Student: How does a nanobody grip a site where exposed aromatic and aliphatic side chains lie among charges of both signs? The target is a type II toxin-antitoxin system RelE/ParE family toxin from unclassified Candidatus Micrarchaeota.

The target sequence is: MYGIEFDSAWDRYFEKLAPDIQKRIWKKILRIKDGLPGRHLHYGIDYFVEEVGQYRVCYKSFEVKKVRRLYFVGDHKEYEKWMRGL

The starting nanobody is: QVQLQESGGGLVQAGESLRLSCAASGGIDGVYALGWFRQAPGKEREFVASIFYLNGKTYAMDFVKGRFTISRDNSKNTLYLQMNSLKPEDTAVYYCAALLEPSYVYSPDDMDYWGQGTQVTVSS

Co-folded model of the target and the binder:
Amino acid sequence: MYGIEFDSAWDRYFEKLAPDIQKRIWKKILRIKDGLPGRHLHYGIDYFVEEVGQYRVCYKSFEVKKVRRLYFVGDHKEYEKWMRGL
Amino acid sequence: QVQLQESGGGLVQAGESLRLSCAASGGIDGVYALGWFRQAPGKEREFVASIFYLNGKTYAMDFVKGRFTISRDNSKNTLYLQMNSLKPEDTAVYYCAALLEPSYVYSPDDMDYWGQGTQVTVSS
């Protein structure tokens, strides 16, 4: 089980989601907290990504301190925009 | 099942401070938010402040801005409401509440669990 942190920008992404989507994302966050095996993004990018329908949740996993930090949630279009700014 | 118990209420004079506590038990892992509400005689239950469980961010109503502070002790599963510069209009029963899933933190109807309440009386 991991501690959960949220990046300073997280609320801007999460708060604009529809309520039913927010609940689905929250369930995924709880699985991430419980140690869900993550899928890495592309080579050279130290992020994990989880899919919830058309939405993507991006986080880092810090294994020494047992913390996962959530950075982004959004649909495919917002996800591609976010990735380009990495 | 989440269980909530408030304490720390009492009779105080205007301008004084009081700290309310809410002990949470019964497995609060996965709770979205915890909050304080109050109900004055003859009025509806109204939102005071909330804290998001996983990230610790807080919201409070303008009528308590700068006077009340919500906080949480993660090690004890205890929610606090520090109330400073109390006024007679703050007189109410104060309730602790829990919201299990994302919804409106300011809405009493959306809360999943309630404590029994603690009376705060502020005399002039």
């Amino acid at each position: 089980m991991y501690g959960i942190e949220f990046d300073s920008a997280w609320d801007r992404y999460f708060e604009k989601l529809a309520p039913d989507i927010q609940k689905r994302i929250w369930k995924k966050i709880l699985r991430i907290k419980d140690g869900l095996p993550g899928r890495h993004l592309h080579y050279g990018i130290d992020y994990f990504v989880e899919e919830v329908g058309q939405y993507r949740v991006c986080y880092k996993s810090f294994e020494v301190k047992k913390v996962r930090r959530l950075y982004f949630v959004g649909d495919h279009k917002e996800y591609e925009k976010w990735m380009r700014g990495l | 099942q989440v269980q909530l118990q408030e304490s720390g209420g009492g009779l105080v004079q205007a301008g004084e401070s009081l700290r309310l506590s809410c002990a949470a038990s019964g497995g609060i892992d996965g709770v979205y938010a915890l909050g304080w509400f109050r109900q004055a005689p003859g009025k509806e239950r109204e939102f005071v402040a909330s804290i998001f469980y996983l990230n610790g961010k807080t919201y409070a109503m303008d009528f308590v801005k700068g006077r009340f502070t919500i906080s949480r002790d993660n090690s004890k599963n205890t929610l606090y409401l520090q109330m400073n510069s109390l006024k007679p209009e703050d007189t109410a029963v104060y309730y602790c509440a829990a919201l299990l899933e994302p919804s409106y933190v300011y809405s009493p109807d959306d809360m999943d669990y309630w404590g029994q309440g603690t009376q705060v009386t502020v005399s002039s």

Tutor: It has to cover nonpolar surface without leaving buried charges unpaired. Every structure, gain, loss and neutral effect here is estimated by computation, not measured. Numbering runs sequentially along each chain, with no antibody scheme. Initially, binder Y32 in CDR1 rests on target W26. In CDR2, L54 meets target I4, F6, W26 and K33, N55 meets target F6, and K57 pairs with target D11. In CDR3, P102 sits against target F14, Q22, K23 and W26.

Student: What does the binder substitution Y59H do?

Tutor: It is predicted to be harmless, with no gain, so the parent sequence stays. Neither tyrosine nor histidine keeps a lasting contact with the target from this CDR2 position.

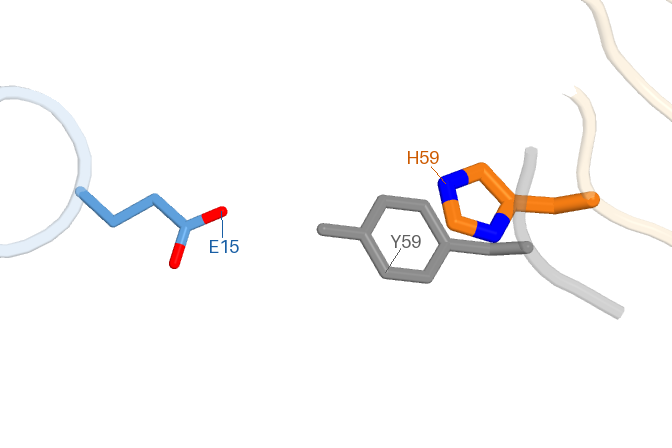
Y59H near target E15, with the old side chain gray, the new one orange and the target blue. The close-ups each come from a single predicted structure, whose polar contacts are dashed; the text follows the consensus of the predictions, so the two can differ.

Student: What about K57Y/E101W/P102W?

Tutor: This candidate ranks worse. It removes the salt bridge to target D11, a CDR3 glutamate near target K23 and K27, and the proline nestled beside target W26. It cannot be placed reliably on the target, so the new contacts are unknown.

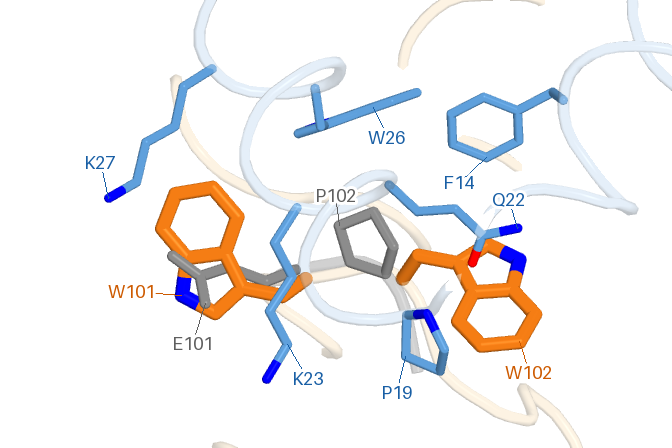
P102W and E101W with target F14, Q22, K23, W26 and K27.

Student: And V31M/Y32L/K57G?

Tutor: That is a predicted loss. In the parent sequence, V31 grazes target W26, Y32 lies against it, and K57 pairs with target D11. Losing the ring or the charge could matter, but the candidate's pose is too uncertain to tell.

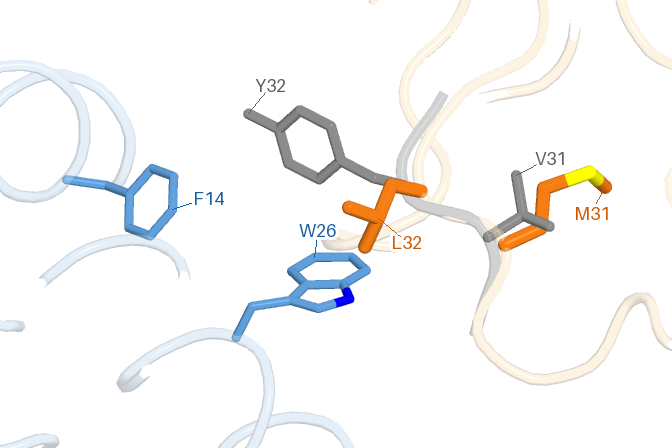
Y32L and V31M, laid onto the parent's pose, with target F14 and W26.

Student: How does N55R fare?

Tutor: It ranks better and becomes the parent sequence. Arginine keeps asparagine's contact with target F6 and adds salt bridges to target D11 and E15, while binder K57 also gains one to E15. A long, positively charged side chain seems suited to an aromatic ring bordered by acids.

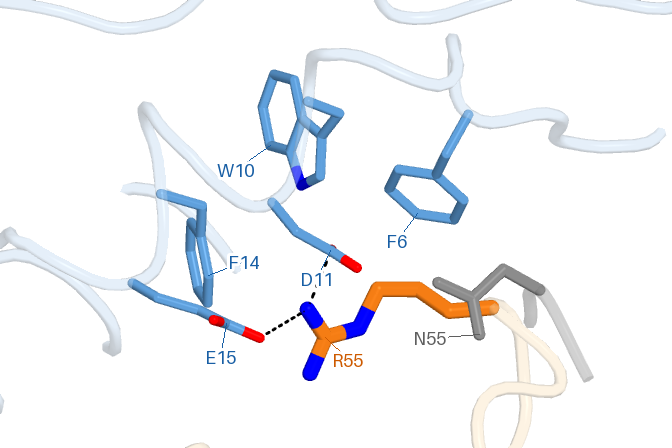
N55R with target F6, D11 and E15.

Student: What happens with Y32P/R55K/L100R?

Tutor: A large predicted loss, with no dependable pose. Proline removes a ring that now touches target F14 and W26, lysine replaces the arginine bridging target D11 and E15, and a charge replaces the CDR3 leucine at the edge of W26. Their effects cannot be separated.

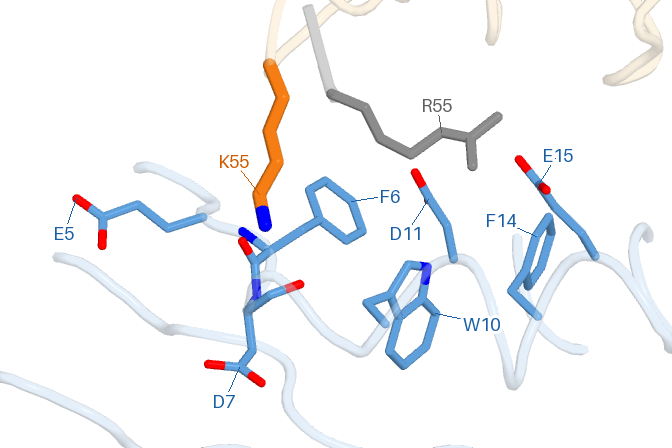
R55K, laid onto the parent's pose, with target F6, D11 and E15.

Student: And D29S/G30R/F52L?

Tutor: This is expected to enhance affinity, and all three substitutions join the parent sequence. Binder G30 offers a backbone hydrogen bond to target W26, whereas R30 lies along target L30 and pairs with D34. Binder position 29 still only skims target K33, and 52 stays out of steady contact. Elsewhere, binder L100 gains a backbone hydrogen bond to W26, and R55 loses its bridge to target E15. R30 is the likeliest contributor, though this candidate doesn't isolate it.

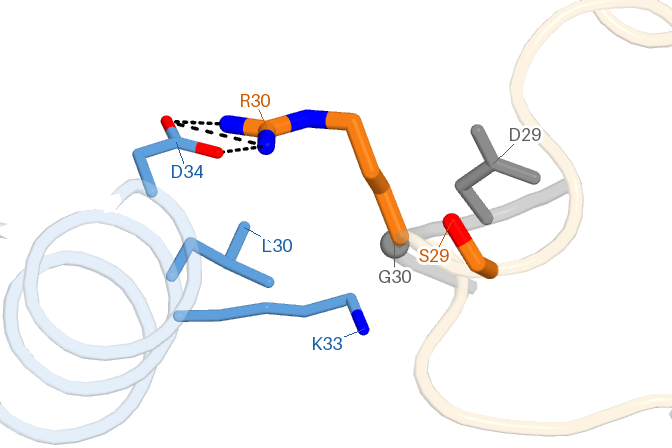
G30R and D29S with target L30, K33 and D34.

Student: What of R30Q/Y32F/L100W?

Tutor: It ranks far worse. Glutamine loses the salt bridge to target D34, and tryptophan loses the backbone hydrogen bond to target W26. Binder F32 meets target F14 and W26, and L54 gains contact with target K33, but these apparently don't make up for the polar links.

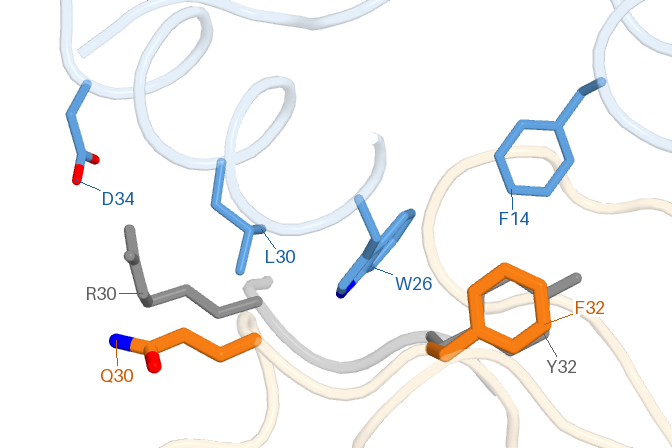
Y32F and R30Q with target F14, W26, L30 and D34.

Student: How about S29P/R30W/V31F, all in CDR1?

Tutor: That is computed to be strongly unfavorable. Tryptophan covers target M1, L30 and K33 but gives up the pairing with D34. Proline loses a faint contact with K33 and may constrain the loop, while phenylalanine, like valine, only brushes target W26.

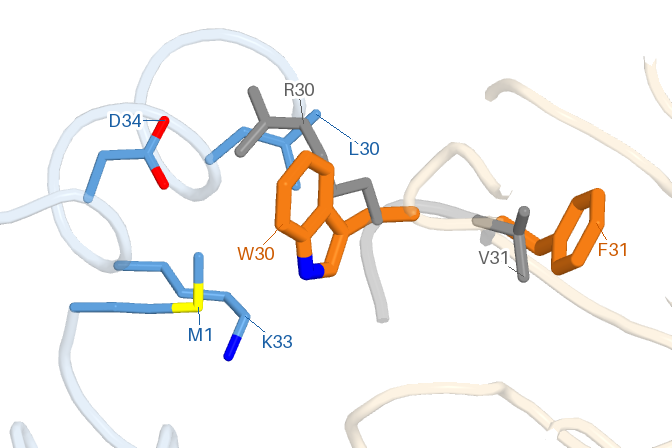
R30W and V31F with target M1, L30, K33 and D34.

Student: And S29T/R55Y/L100D?

Tutor: It is expected to reduce affinity. Tyrosine touches target F6 and D11 but cannot form arginine's salt bridge. Binder position 29 keeps its light contact and 100 its backbone hydrogen bond, so the lost bridge is a plausible cause, although a carboxylate beside target W26 may also cost something.

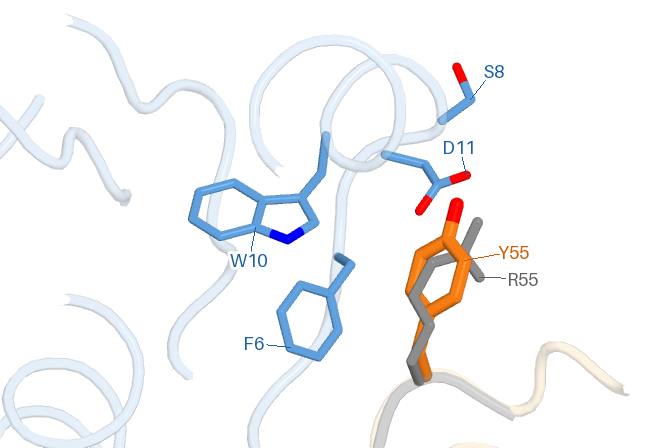
R55Y with target F6, W10 and D11.

Student: What does V31T/D110E/M111Y do?

Tutor: It gives a predicted gain and becomes the parent sequence. The contacts don't explain why: threonine grazes target W26 just as valine does, and CDR3 positions 110 and 111 have no stable target contact before or after.

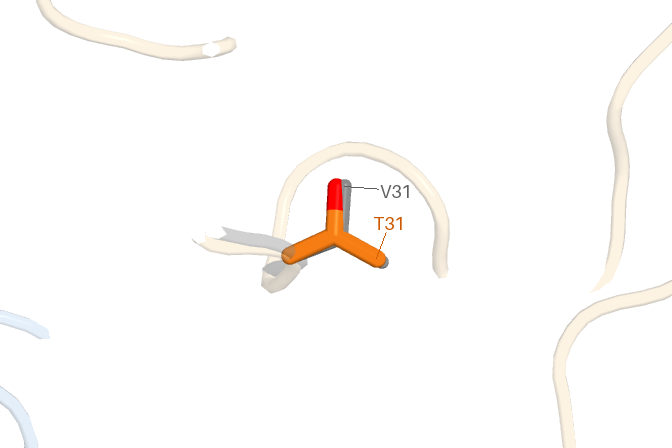
V31T, with no target residue close enough to be drawn.

Student: What about E101R alone?

Tutor: It is predicted to be very harmful. In the current parent sequence, E101 forms a salt bridge with target K27. Arginine loses it and only skims target W26. It probably also suffers repulsion from target K23 and K27.

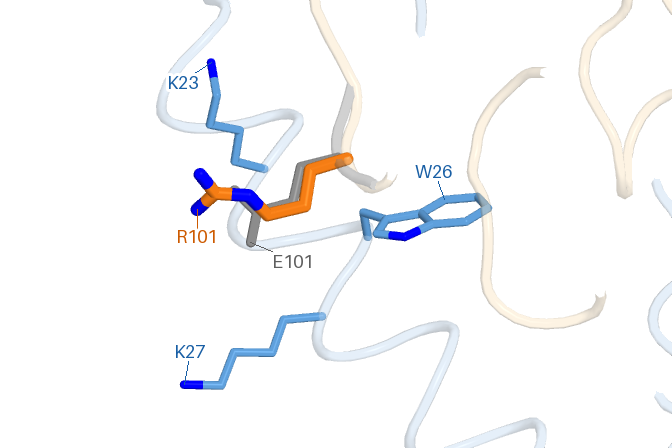
E101R with target K23, W26 and K27.

Student: And its neighbor, P102G?

Tutor: That ranks far worse, and the binding geometry becomes uncertain. Proline fits against target F14, Q22, K23 and W26. Glycine removes that ring and frees the backbone, so both packing and CDR3 shape may suffer.

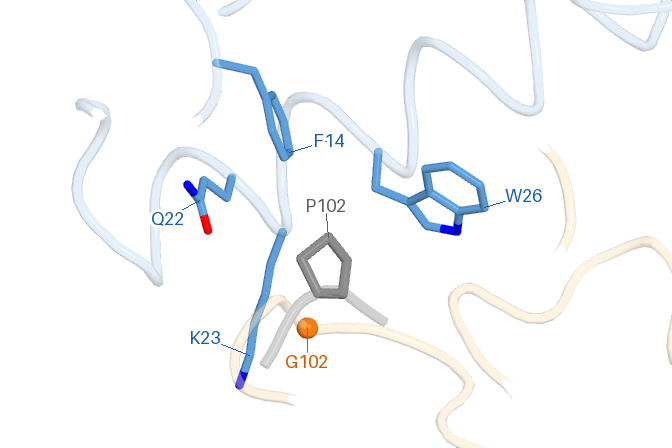
P102G with target F14, Q22, K23 and W26.

Student: How does R30M compare?

Tutor: It is computed to be unfavorable. Methionine is long but uncharged, loses the bridge to target D34, and makes only glancing contact with target W26 and L30. Binder L54 picks up target K33, evidently too little to compensate.

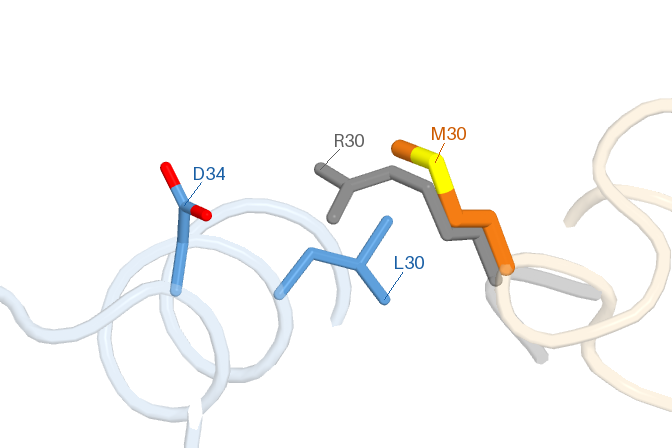
R30M with target L30 and D34.

Student: What happens with L54F/R55M/P102W?

Tutor: The predicted loss is large, and no trustworthy pose emerges. Bigger rings replace the leucine on target I4, F6 and W26 and the proline beside target F14, while methionine removes the charge facing target D11. Crowding is possible, but no single substitution can be blamed.

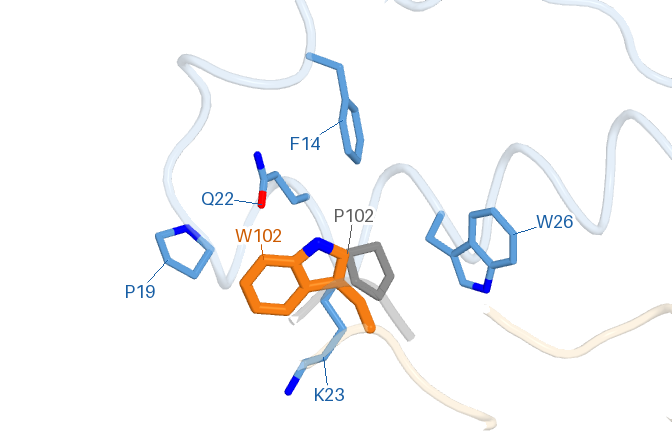
P102W with target F14, Q22, K23 and W26.

Student: And T31S/R55L/Y59F?

Tutor: This candidate ranks worse. Leucine keeps the contact with target F6 but loses D11, again suggesting that nonpolar contact does only part of arginine's job. Serine still grazes target W26, and phenylalanine drops tyrosine's faint contact with target E15.

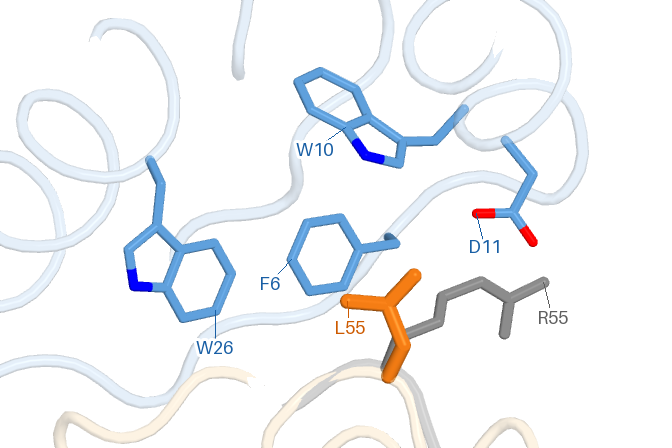
R55L with target F6, W10, D11 and W26.

Student: What about L54Y/R55N/P102L?

Tutor: It is expected to reduce affinity sharply. Asparagine gives up the charge that pairs with target D11, and both L54 and P102, which contact target W26, are replaced by larger residues. Where the new side chains settle is unclear, because the complex is not modelled with confidence.

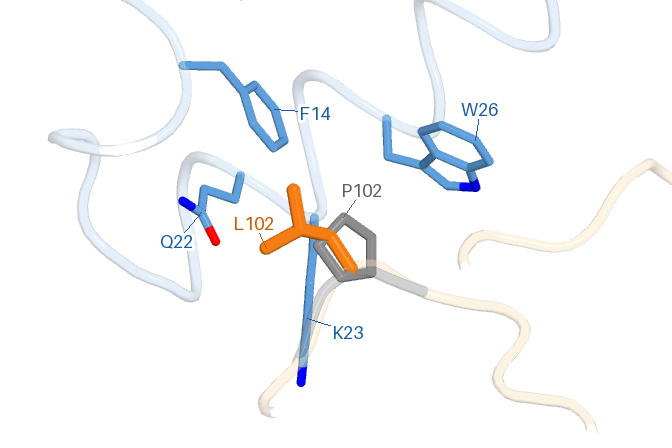
P102L, laid onto the parent's pose, with target F14, Q22, K23 and W26.

Student: How does R30S do?

Tutor: It is predicted to be harmful. Serine still touches target L30, and binder L54 gains target K33, but the bridge to target D34 is gone. Since serine and methionine differ in size yet share that loss, the charge is probably what matters.

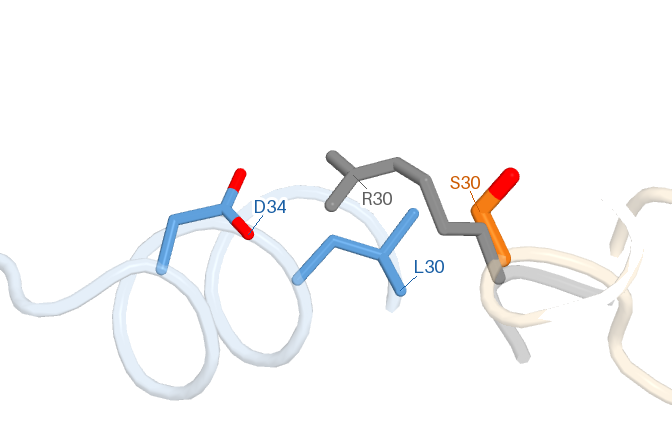
R30S with target L30 and D34.

Student: And T31P/L54N/R55K?

Tutor: It ranks far worse and cannot be positioned reliably. Asparagine puts a polar amide where leucine covers target I4, F6 and W26. Proline may distort CDR1 near W26, and lysine keeps the charge facing target D11 but lacks arginine's broad, flat tip. Any of these could contribute.

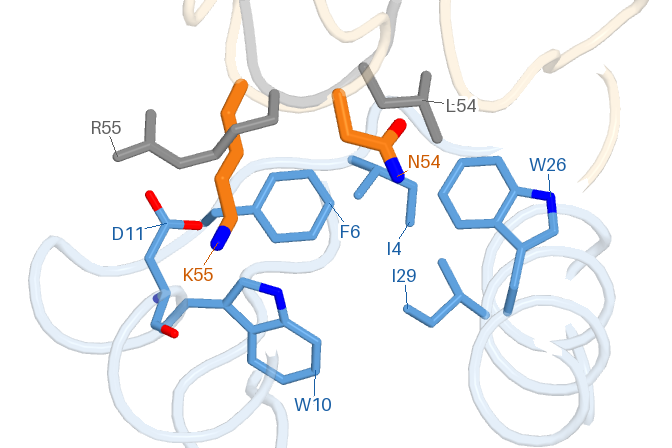
R55K and L54N, laid onto the parent's pose, with target I4, F6, D11 and W26.

Student: Which candidate is best overall?

Tutor: The one carrying D29S/G30R/V31T/F52L/N55R/D110E/M111Y. It ranks far better than the start, and its interface is predicted with moderate confidence.

Its sequence is: QVQLQESGGGLVQAGESLRLSCAASGGISRTYALGWFRQAPGKEREFVASILYLRGKTYAMDFVKGRFTISRDNSKNTLYLQMNSLKPEDTAVYYCAALLEPSYVYSPDEYDYWGQGTQVTVSS

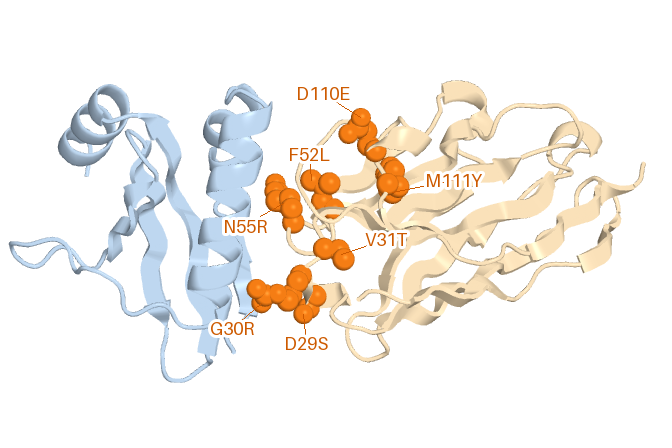
The whole final complex, with the target pale blue, the binder pale orange and side chains that differ from the start as orange spheres.

Student: So what does this target want from a binder?

Tutor: The predictions favor a closely fitted nonpolar center with matched charges around it. In the center, binder Y32, L54 and P102 gather around target W26, with L54 extending to target I4 and F6, and P102 to target F14, Q22 and K23. Binder L100 adds a backbone hydrogen bond to W26. Proline at 102 has support from a single substitution, whereas the case for an aromatic ring at 32 and leucine at 54 rests on contacts and combined changes.

Around that center, the predictions favor arginine at 30 for target L30 and D34, arginine at 55 for target F6 and D11, and glutamate at 101 for target K27, each backed by a single substitution. Binder K57 adds a modelled salt bridge to target E15. They argue against trading either arginine for a neutral side chain, putting a positive charge at 101, or swapping the proline for glycine, and, less directly, against bulkier residues at 54 and 102 or a polar one at 54.